The site on this target, a bacterial anti-sigma factor antagonist, posed a problem of mixed chemistry. Its helices and loops presented aliphatic and aromatic side chains among serines, backbone groups and charges of both signs, so an antibody Fv had to cover nonpolar surface without leaving polar groups buried and unpaired. All structures and binding outcomes described here were predicted by computation, and none was measured.

Target sequence: MAVVGRLDAAQAPAAQTFLDRLSGPVVLDCTRLDYISSAGLGVLLKTQKRLMANAGRLRLRGVSRHVRDILVYSGFDQIIEIEAAP

Starting Fv: VH: QVQLQQSGPRLVRPSQTLSLTCAISGDSIRSFLVFWSWIRQSPSRGLEWLGRTFARYPGGDDYAVSVKSRITVNPDTSRNQFTLQLNSVTPEDTALYYCARILLVVLDEDEDFAYWGQGTLVTVSS VL: QSALTQPASVSGSPGQSITISCTGTSSNIGYHDEISWYQQHPDKAPKVLLYEVSKRASGVSSRFSGSKSGNTASLTISGLQAEDQADYHCSSGGILTEIVFGGGTKLTVL

In silico complex, binder last:
Amino acid sequence: MAVVGRLDAAQAPAAQTFLDRLSGPVVLDCTRLDYISSAGLGVLLKTQKRLMANAGRLRLRGVSRHVRDILVYSGFDQIIEIEAAP
Amino acid sequence: QVQLQQSGPRLVRPSQTLSLTCAISGDSIRSFLVFWSWIRQSPSRGLEWLGRTFARYPGGDDYAVSVKSRITVNPDTSRNQFTLQLNSVTPEDTALYYCARILLVVLDEDEDFAYWGQGTLVTVSS
Amino acid sequence: QSALTQPASVSGSPGQSITISCTGTSSNIGYHDEISWYQQHPDKAPKVLLYEVSKRASGVSSRFSGSKSGNTASLTISGLQAEDQADYHCSSGGILTEIVFGGGTKLTVL
């Protein structure tokens, strides 16, 4: 599953609707994700909680330095697996 | 209901350290996705964000460039409170100081994005 | 000089609509969704009205609405009431950036 451009307040509803269809372990391809806002972090958190309730979980792949800094400074790296940079 | 109660001196002499405390009730300082913040207000500068701490992350503090060399915001998890220390104050640091609880993410429309303390007017003068 | 520019004052009559602007740059207002509006009555702490550009805080009337276009965010108050007379502040800031405020706007209800 790939996320492209900005995961912000404008994109959050559509992103949540799409992610709500997924089950089991989910890997998000973030290689083309340029920005994530508080609304986007909310989408990730809600999705992680739902997946973990059903024996799955969310992992993030290809996270840029900028988005990684957002996730680390918000503490999301402690609850959502972020794959190491190559 | 979250409440923030501020305490600290109202008069500080130039060159000394301004120290204020914000006690938290109805929430934990270790709450996920909460930035525990200090903001001040003066007639000449309006509202000015000073810095914040995120107690769950050991480098989770961040400060405004204008005060970065003089400021520390420290969590105290044992007392469920956080402090502001501003070193080497001058009369330009005279302001009404607020602590605030600011959510990074609002998941539920019933959550409040921000709570502010009552404010502490601090005067810096001889 | 404040990082975000607001008009110093605006006025309106009861029942009218008014709009308060908050102009920044492409690196703050133009880039961030972390844009908030605060109402402050005399001798009171600021109270959040809007966050994430347009989302209303808990208990805030639907008479308050927000938007942004380019580098300018806007707060609109419809159906103006006497208790809306207050100072209004905008802010922009995210996880990795400082929170910056506008200079504030005094709203007078005539």

Binder residues are marked VH or VL, and numbering is sequential along each chain. Each design was made from the running best, initially the starting Fv, and compared with it.

## Design 1: CDR-H1 and CDR-L1

The sequence containing VH L33->G and VL Y31->P was predicted to bind more loosely. The leucine had packed against target L45 and F76. The tyrosine had lain against target Y35, with hydrogen bonds to H66 and, through its backbone, R6. Glycine removes a side chain and proline restricts the backbone, so either could have been responsible, but the variant could not be placed reliably. Neither mutation was kept.

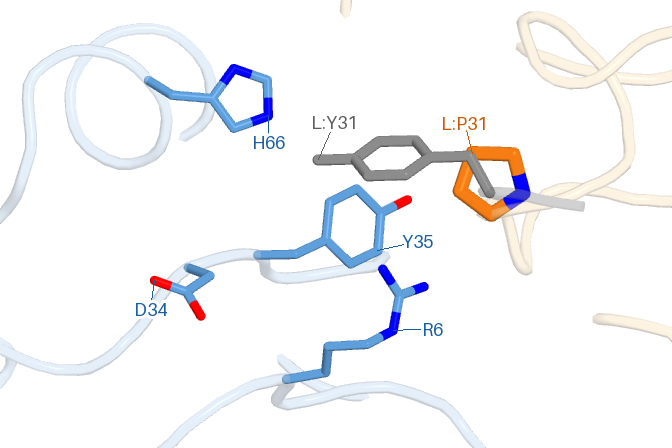
VL Y31->P, with the old side chain in gray, the new one in orange, and target R6, D34, Y35 and H66 in blue. Dashes in these pictures mark polar contacts in a single prediction; the discussion ignores those that don't recur across predictions.

## Design 2: CDR-H2

Predicted affinity for the target after VH R56->Y improved. The arginine had hydrogen-bonded to target Q78 through its backbone, whereas the tyrosine packed against that residue. An aromatic ring may have covered the glutamine better than a flexible, charged side chain could. This design became the running best.

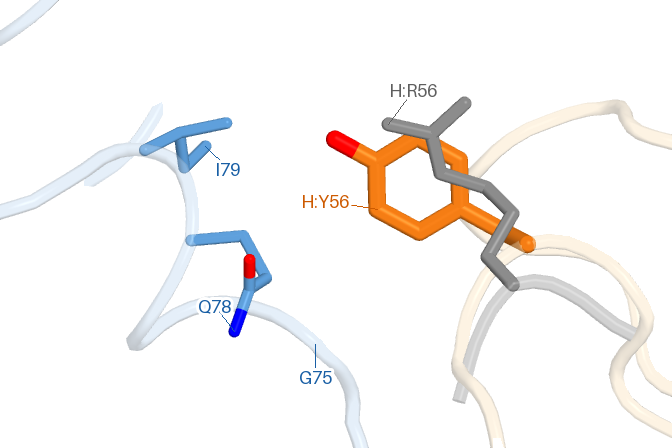
VH R56->Y beside target G75, Q78 and I79.

## Design 3: CDR-L1

Together, VL Y31->M and VL D33->E pushed modelled binding downward. The tyrosine had contacted target R6, Y35 and H66, while the aspartate had hydrogen-bonded with A9 and Y35 despite the like charge of nearby D8. Glutamate retains that charge and may have been too long for the same geometry, although no dependable structure emerged to show this. The pair was dropped.

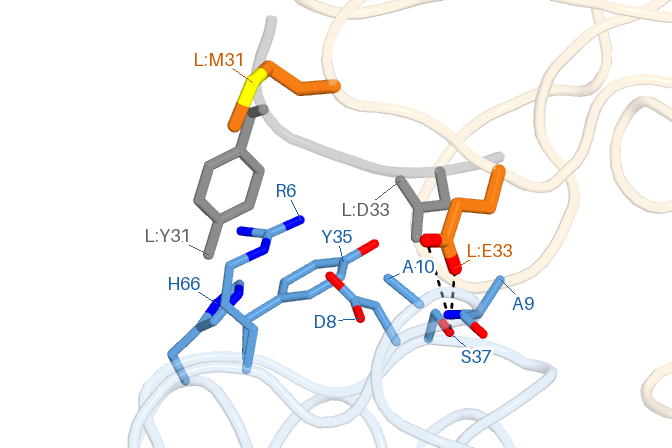
VL D33->E and VL Y31->M with target R6, D8, A9, Y35 and H66.

## Design 4: CDR-H3 and CDR-L2

The computed binding call for VH V105->H with VL E52->S was a large loss. The valine had sat against target S38, L41 and F76, and the glutamate had touched A39 and hydrogen-bonded to its backbone. The new contacts were uncertain. Histidine was plausibly too large and polar for that mostly hydrophobic patch, and serine may have been too short to reach A39. The running best stood.

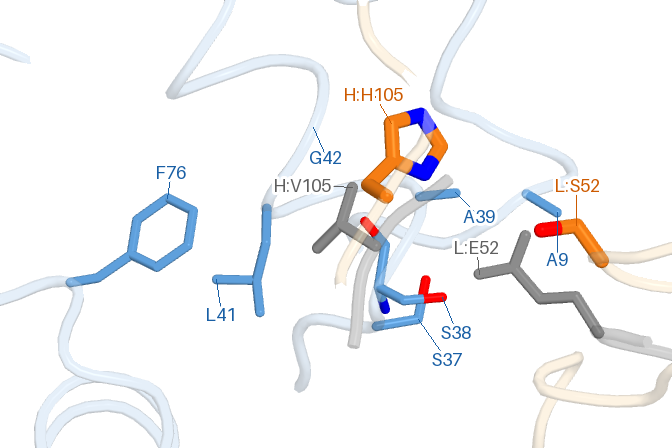
VH V105->H and VL E52->S with target S38, A39, L41 and F76.

## Design 5: CDR-H2 and CDR-H3

The complex bearing VH Y57->Q and VH L104->P was expected to be far looser than that of the running best. The tyrosine had rested on target V72, and the leucine had packed against S74 while its backbone hydrogen-bonded to S38. Proline could have distorted that backbone, and glutamine offers less nonpolar surface, but the binding mode was unresolved. Both mutations were discarded.

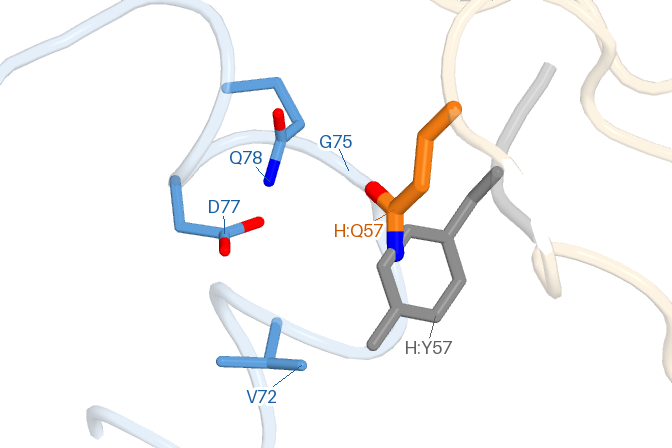
VH Y57->Q near target V72, G75, D77 and Q78.

## Design 6: CDR-L1 and CDR-L3

Our model estimated that VL Y31->R with VL L96->I did not appreciably change binding. Arginine preserved the backbone hydrogen bond to target R6 but lost the tyrosine's contacts with Y35 and H66. Isoleucine covered target D69, I70 and Y73 as leucine had, consistent with their similar size and hydrophobicity. Neither mutation was carried forward.

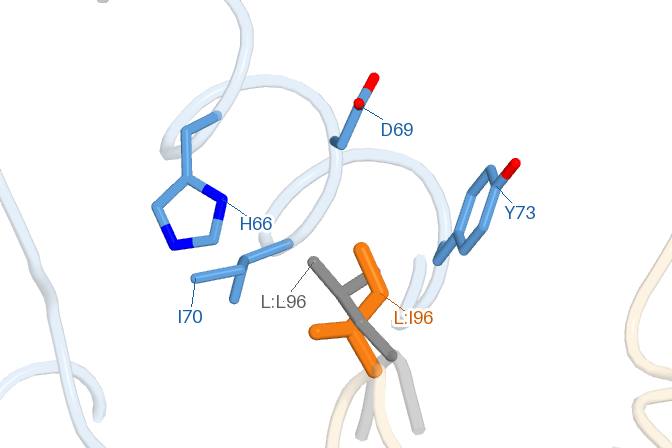
VL L96->I with target H66, D69, I70 and Y73.

## Design 7: CDR-H3 and CDR-L2

The sequence containing VH L104->Y and VL E52->Y bound with about the same predicted tightness. VH Y104 retained the leucine's contacts with target S38 and S74 and added a hydrogen bond to the S74 backbone. VL Y52 packed against S38 and A39 but lost the glutamate's bond to the A39 backbone. Nearby, CDR-L1 gained contacts with target Y35, S37 and S38 and lost its bond to H66. Gains and losses may have cancelled, and the running best was retained.

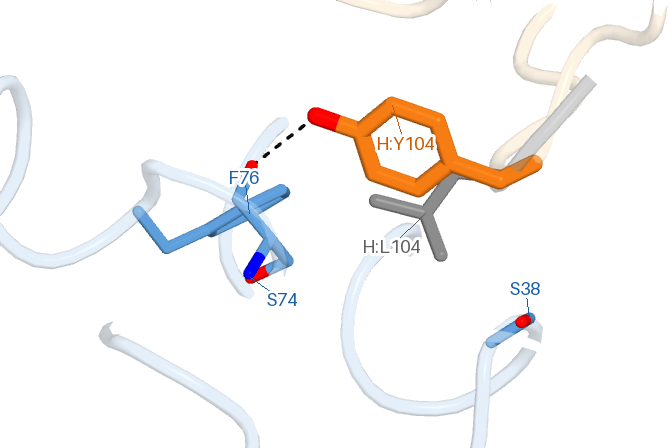
VH L104->Y beside target S38, S74 and F76.

## Design 8: CDR-H2 and CDR-L1

Predicted affinity after VH Y56->T and VL E34->Y was greatly reduced. The VH tyrosine had packed against target Q78, whereas the VL glutamate had only grazed Y35. No trustworthy complex was obtained, so this design alone could not distinguish the removal of one ring from the addition of another. It was set aside.

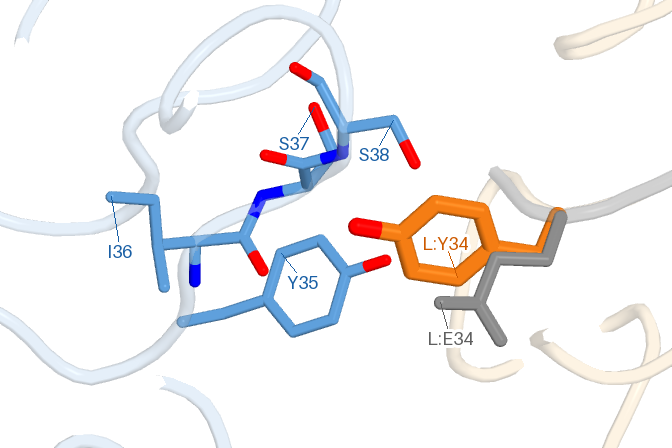
VL E34->Y laid onto the earlier design's pose, with target Y35, I36, S37 and S38.

## Design 9: CDR-L1

On its own, VL E34->Y drove computed binding sharply downward. It therefore sufficed for a loss like that of Design 8, leaving the effect of VH Y56->T unknown. The glutamate's marginal contact with target Y35 did not explain this, and the variant had no well-defined pose. A bulky ring may not have fitted beside target Y35 to S38. The glutamate was kept.

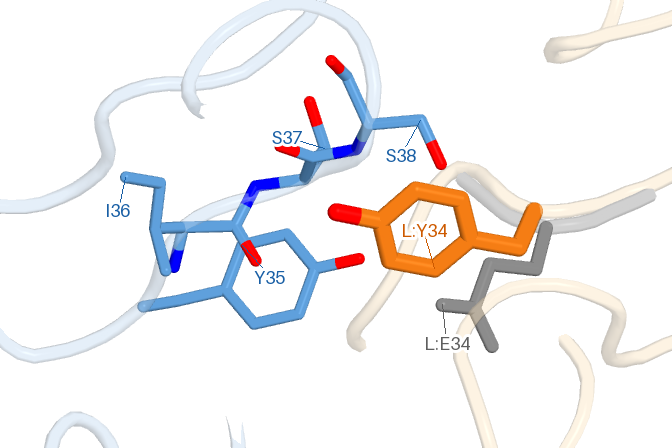
VL E34->Y superimposed on the earlier design's pose, near target Y35, I36, S37 and S38.

## Design 10: CDR-L3

For VL I95->P with VL L96->F, the prediction was a large loss of binding. The isoleucine had lightly brushed target S38, L41, I70 and Y73, and the leucine had covered D69, I70 and Y73. The replacements could not be located with confidence. Proline may have reshaped the loop, or phenylalanine may have crowded a position that had accepted isoleucine. Neither was adopted.

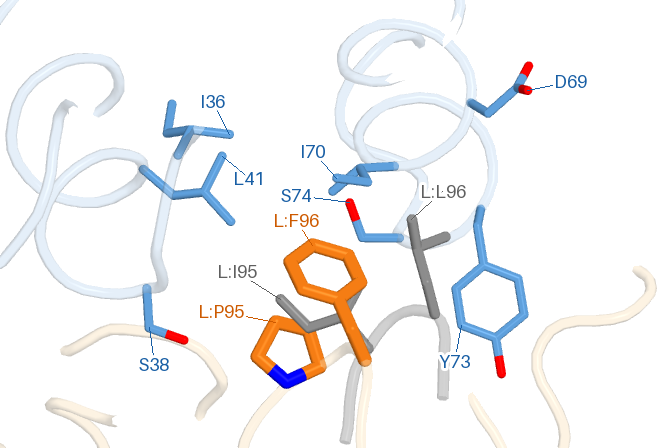
VL L96->F and VL I95->P with target S38, L41, D69, I70 and Y73.

## Design 11: CDR-L1

The complex bearing VL Y31->R was expected to be about as tight as that of the running best. As in Design 6, the backbone hydrogen bond to target R6 survived while contacts with Y35 and H66 disappeared. The ring thus seemed dispensable, suggesting that its removal alone did not explain Designs 1 and 3. The running best was unchanged.

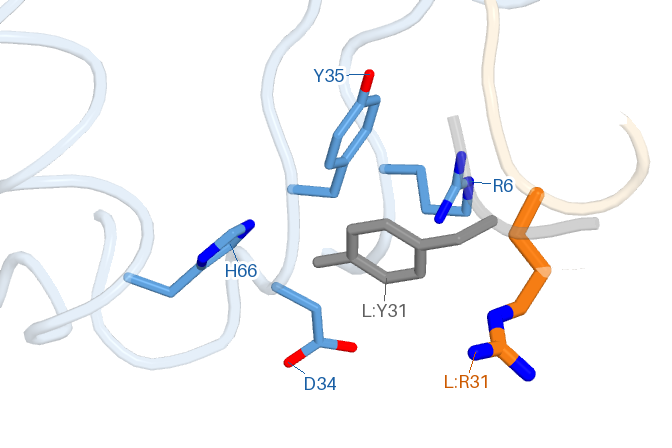
VL Y31->R near target R6, D34, Y35 and H66.

## Design 12: CDR-H1 and CDR-H2

Our model estimated that VH F32->W with VH Y57->H greatly boosted binding. Tryptophan maintained the phenylalanine's packing against target L45, G75, F76 and I79 and added a hydrogen bond to the S74 backbone, for which indole offers a donor that phenyl lacks. Histidine lay against target Y73, where tyrosine had met V72. VH F35, R52 and F54 also engaged Y73, while VH L107 left target G42. Closer enclosure of Y73 may have contributed, but neither mutation was tested alone. Both entered the running best.

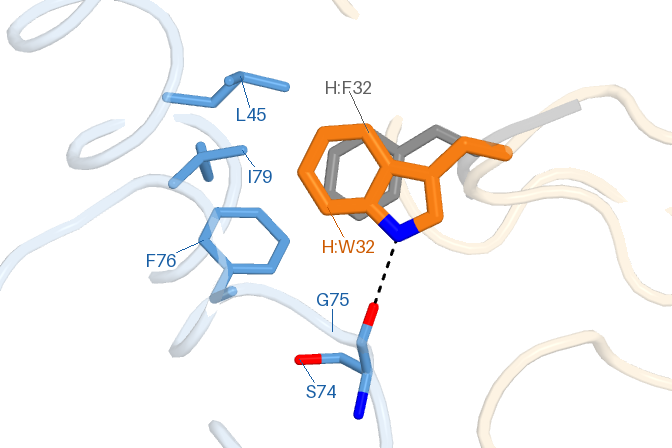
VH F32->W with target L45, S74, G75, F76 and I79.

## Design 13: CDR-H2 and CDR-H3

The sequence containing VH F54->K and VH L107->Q was predicted to bind more tightly. The phenylalanine had packed against target Y73 and S74, whereas lysine scarcely reached Y73. The leucine had contacted target L45 and K46; glutamine kept L45 and hydrogen-bonded to K49, plausibly suiting a boundary between nonpolar and charged surface. VH Y56 and H57 gained bonds to the backbones of target S74 and V72, respectively, while VH W32 lost its S74 bond and F76 contact. The benefit could not be apportioned, and both mutations were carried forward.

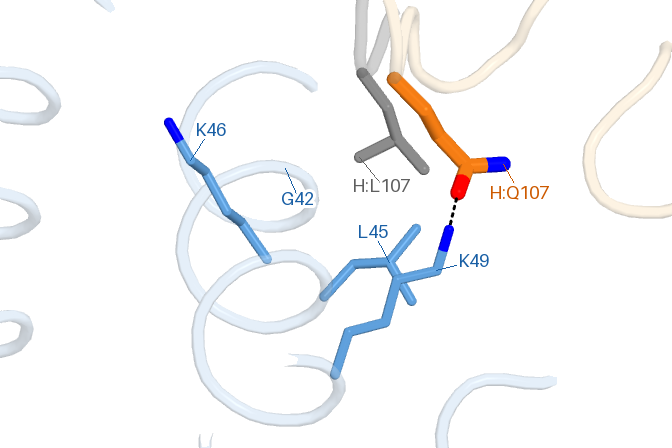
VH L107->Q beside target G42, L45, K46 and K49.

## Design 14: CDR-H2 and CDR-L2

Modelled affinity after VH R52->V and VL E52->I was reduced. Valine lost the arginine's hydrogen bond to target Y73, and isoleucine only skimmed target A9, S38 and A39, where glutamate had packed against A39. VH H57 lost contact with target Q78, and VH L104 lost its backbone bond to S38. New contacts with target S37 and G42 apparently did not compensate, and the pair was not kept.

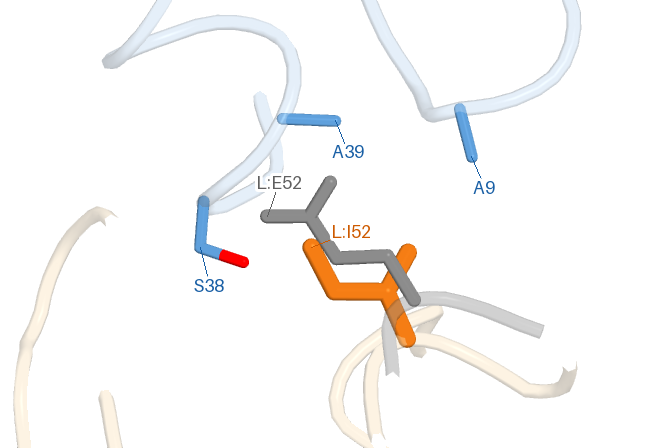
VL E52->I near target A9, S38 and A39.

## Design 15: CDR-H1

Together, VH L33->I and VH F35->V pushed predicted binding steeply downward. The leucine's packing against target F76 dwindled to a light touch, and valine made no persistent contact where phenylalanine had met Y73. At target S37, VL D33 gained a hydrogen bond and VL I95 lost contact. Poorer coverage of the two target aromatics was a plausible cause, although the mutations were not separated. Neither was retained.

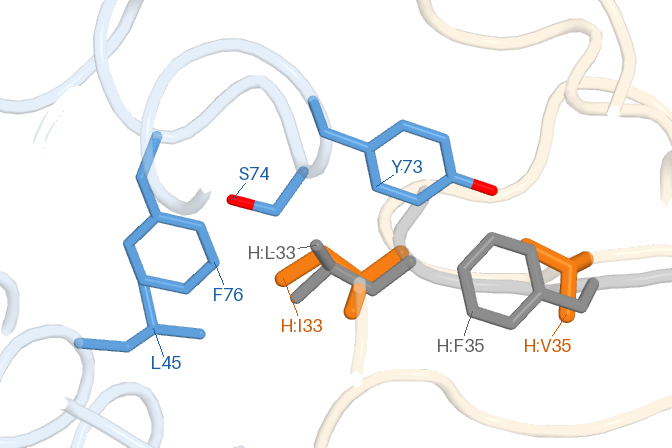
VH L33->I and VH F35->V with target L45, Y73, S74 and F76.

## Final design and preferences of the site

The overall best was Design 13, which carried VH F32->W, F54->K, R56->Y, Y57->H and L107->Q with an unchanged VL. Its interface was modelled with confidence, and its predicted binding was far better than that of the starting Fv.

Final Fv: VH: QVQLQQSGPRLVRPSQTLSLTCAISGDSIRSWLVFWSWIRQSPSRGLEWLGRTKAYHPGGDDYAVSVKSRITVNPDTSRNQFTLQLNSVTPEDTALYYCARILLVVQDEDEDFAYWGQGTLVTVSS VL: QSALTQPASVSGSPGQSITISCTGTSSNIGYHDEISWYQQHPDKAPKVLLYEVSKRASGVSSRFSGSKSGNTASLTISGLQAEDQADYHCSSGGILTEIVFGGGTKLTVL

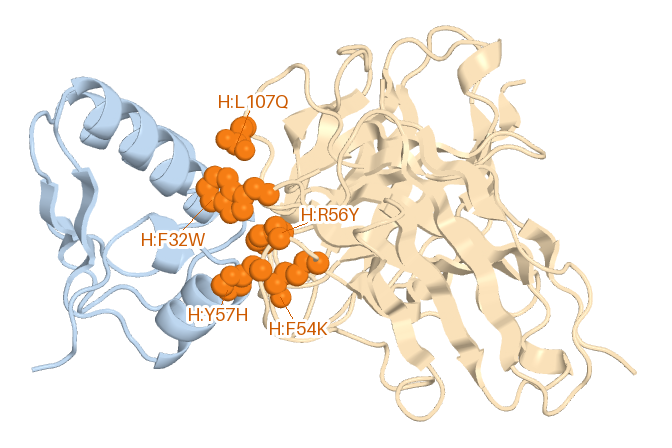
The whole final complex, with the target in pale blue, the binder in pale orange and side chains that differ from the start as orange spheres.

The predictions favored nonpolar cover for the target's helical surface: aromatic VH W32 and F35 on I79 and Y73, aliphatic VH L33 and V105 on F76, and VL I95 and L96 on I70 and Y73. Around this core they favored hydrogen-bonding side chains, with VH R52 and D62 at target Y73, the polar rings of VH Y56 and H57 at the S74 and V72 backbones, and VH Q107 at K49. Target S38 was held by the VH L104 backbone and by VL E34, while VL D33 bonded to the backbone of target A9. Arginine at VL 31, isoleucine at VL 96, and paired tyrosines at VH 104 and VL 52 were tolerated without benefit.

The clearest mutation to avoid was VL E34->Y. On the weaker evidence of paired mutations, the predictions also disfavored proline in the contacting loops, a larger polar residue at VH 105, loss of the hydrogen bond from VH 52, and side chains at VH 33 and 35 that withdrew from target F76 and Y73.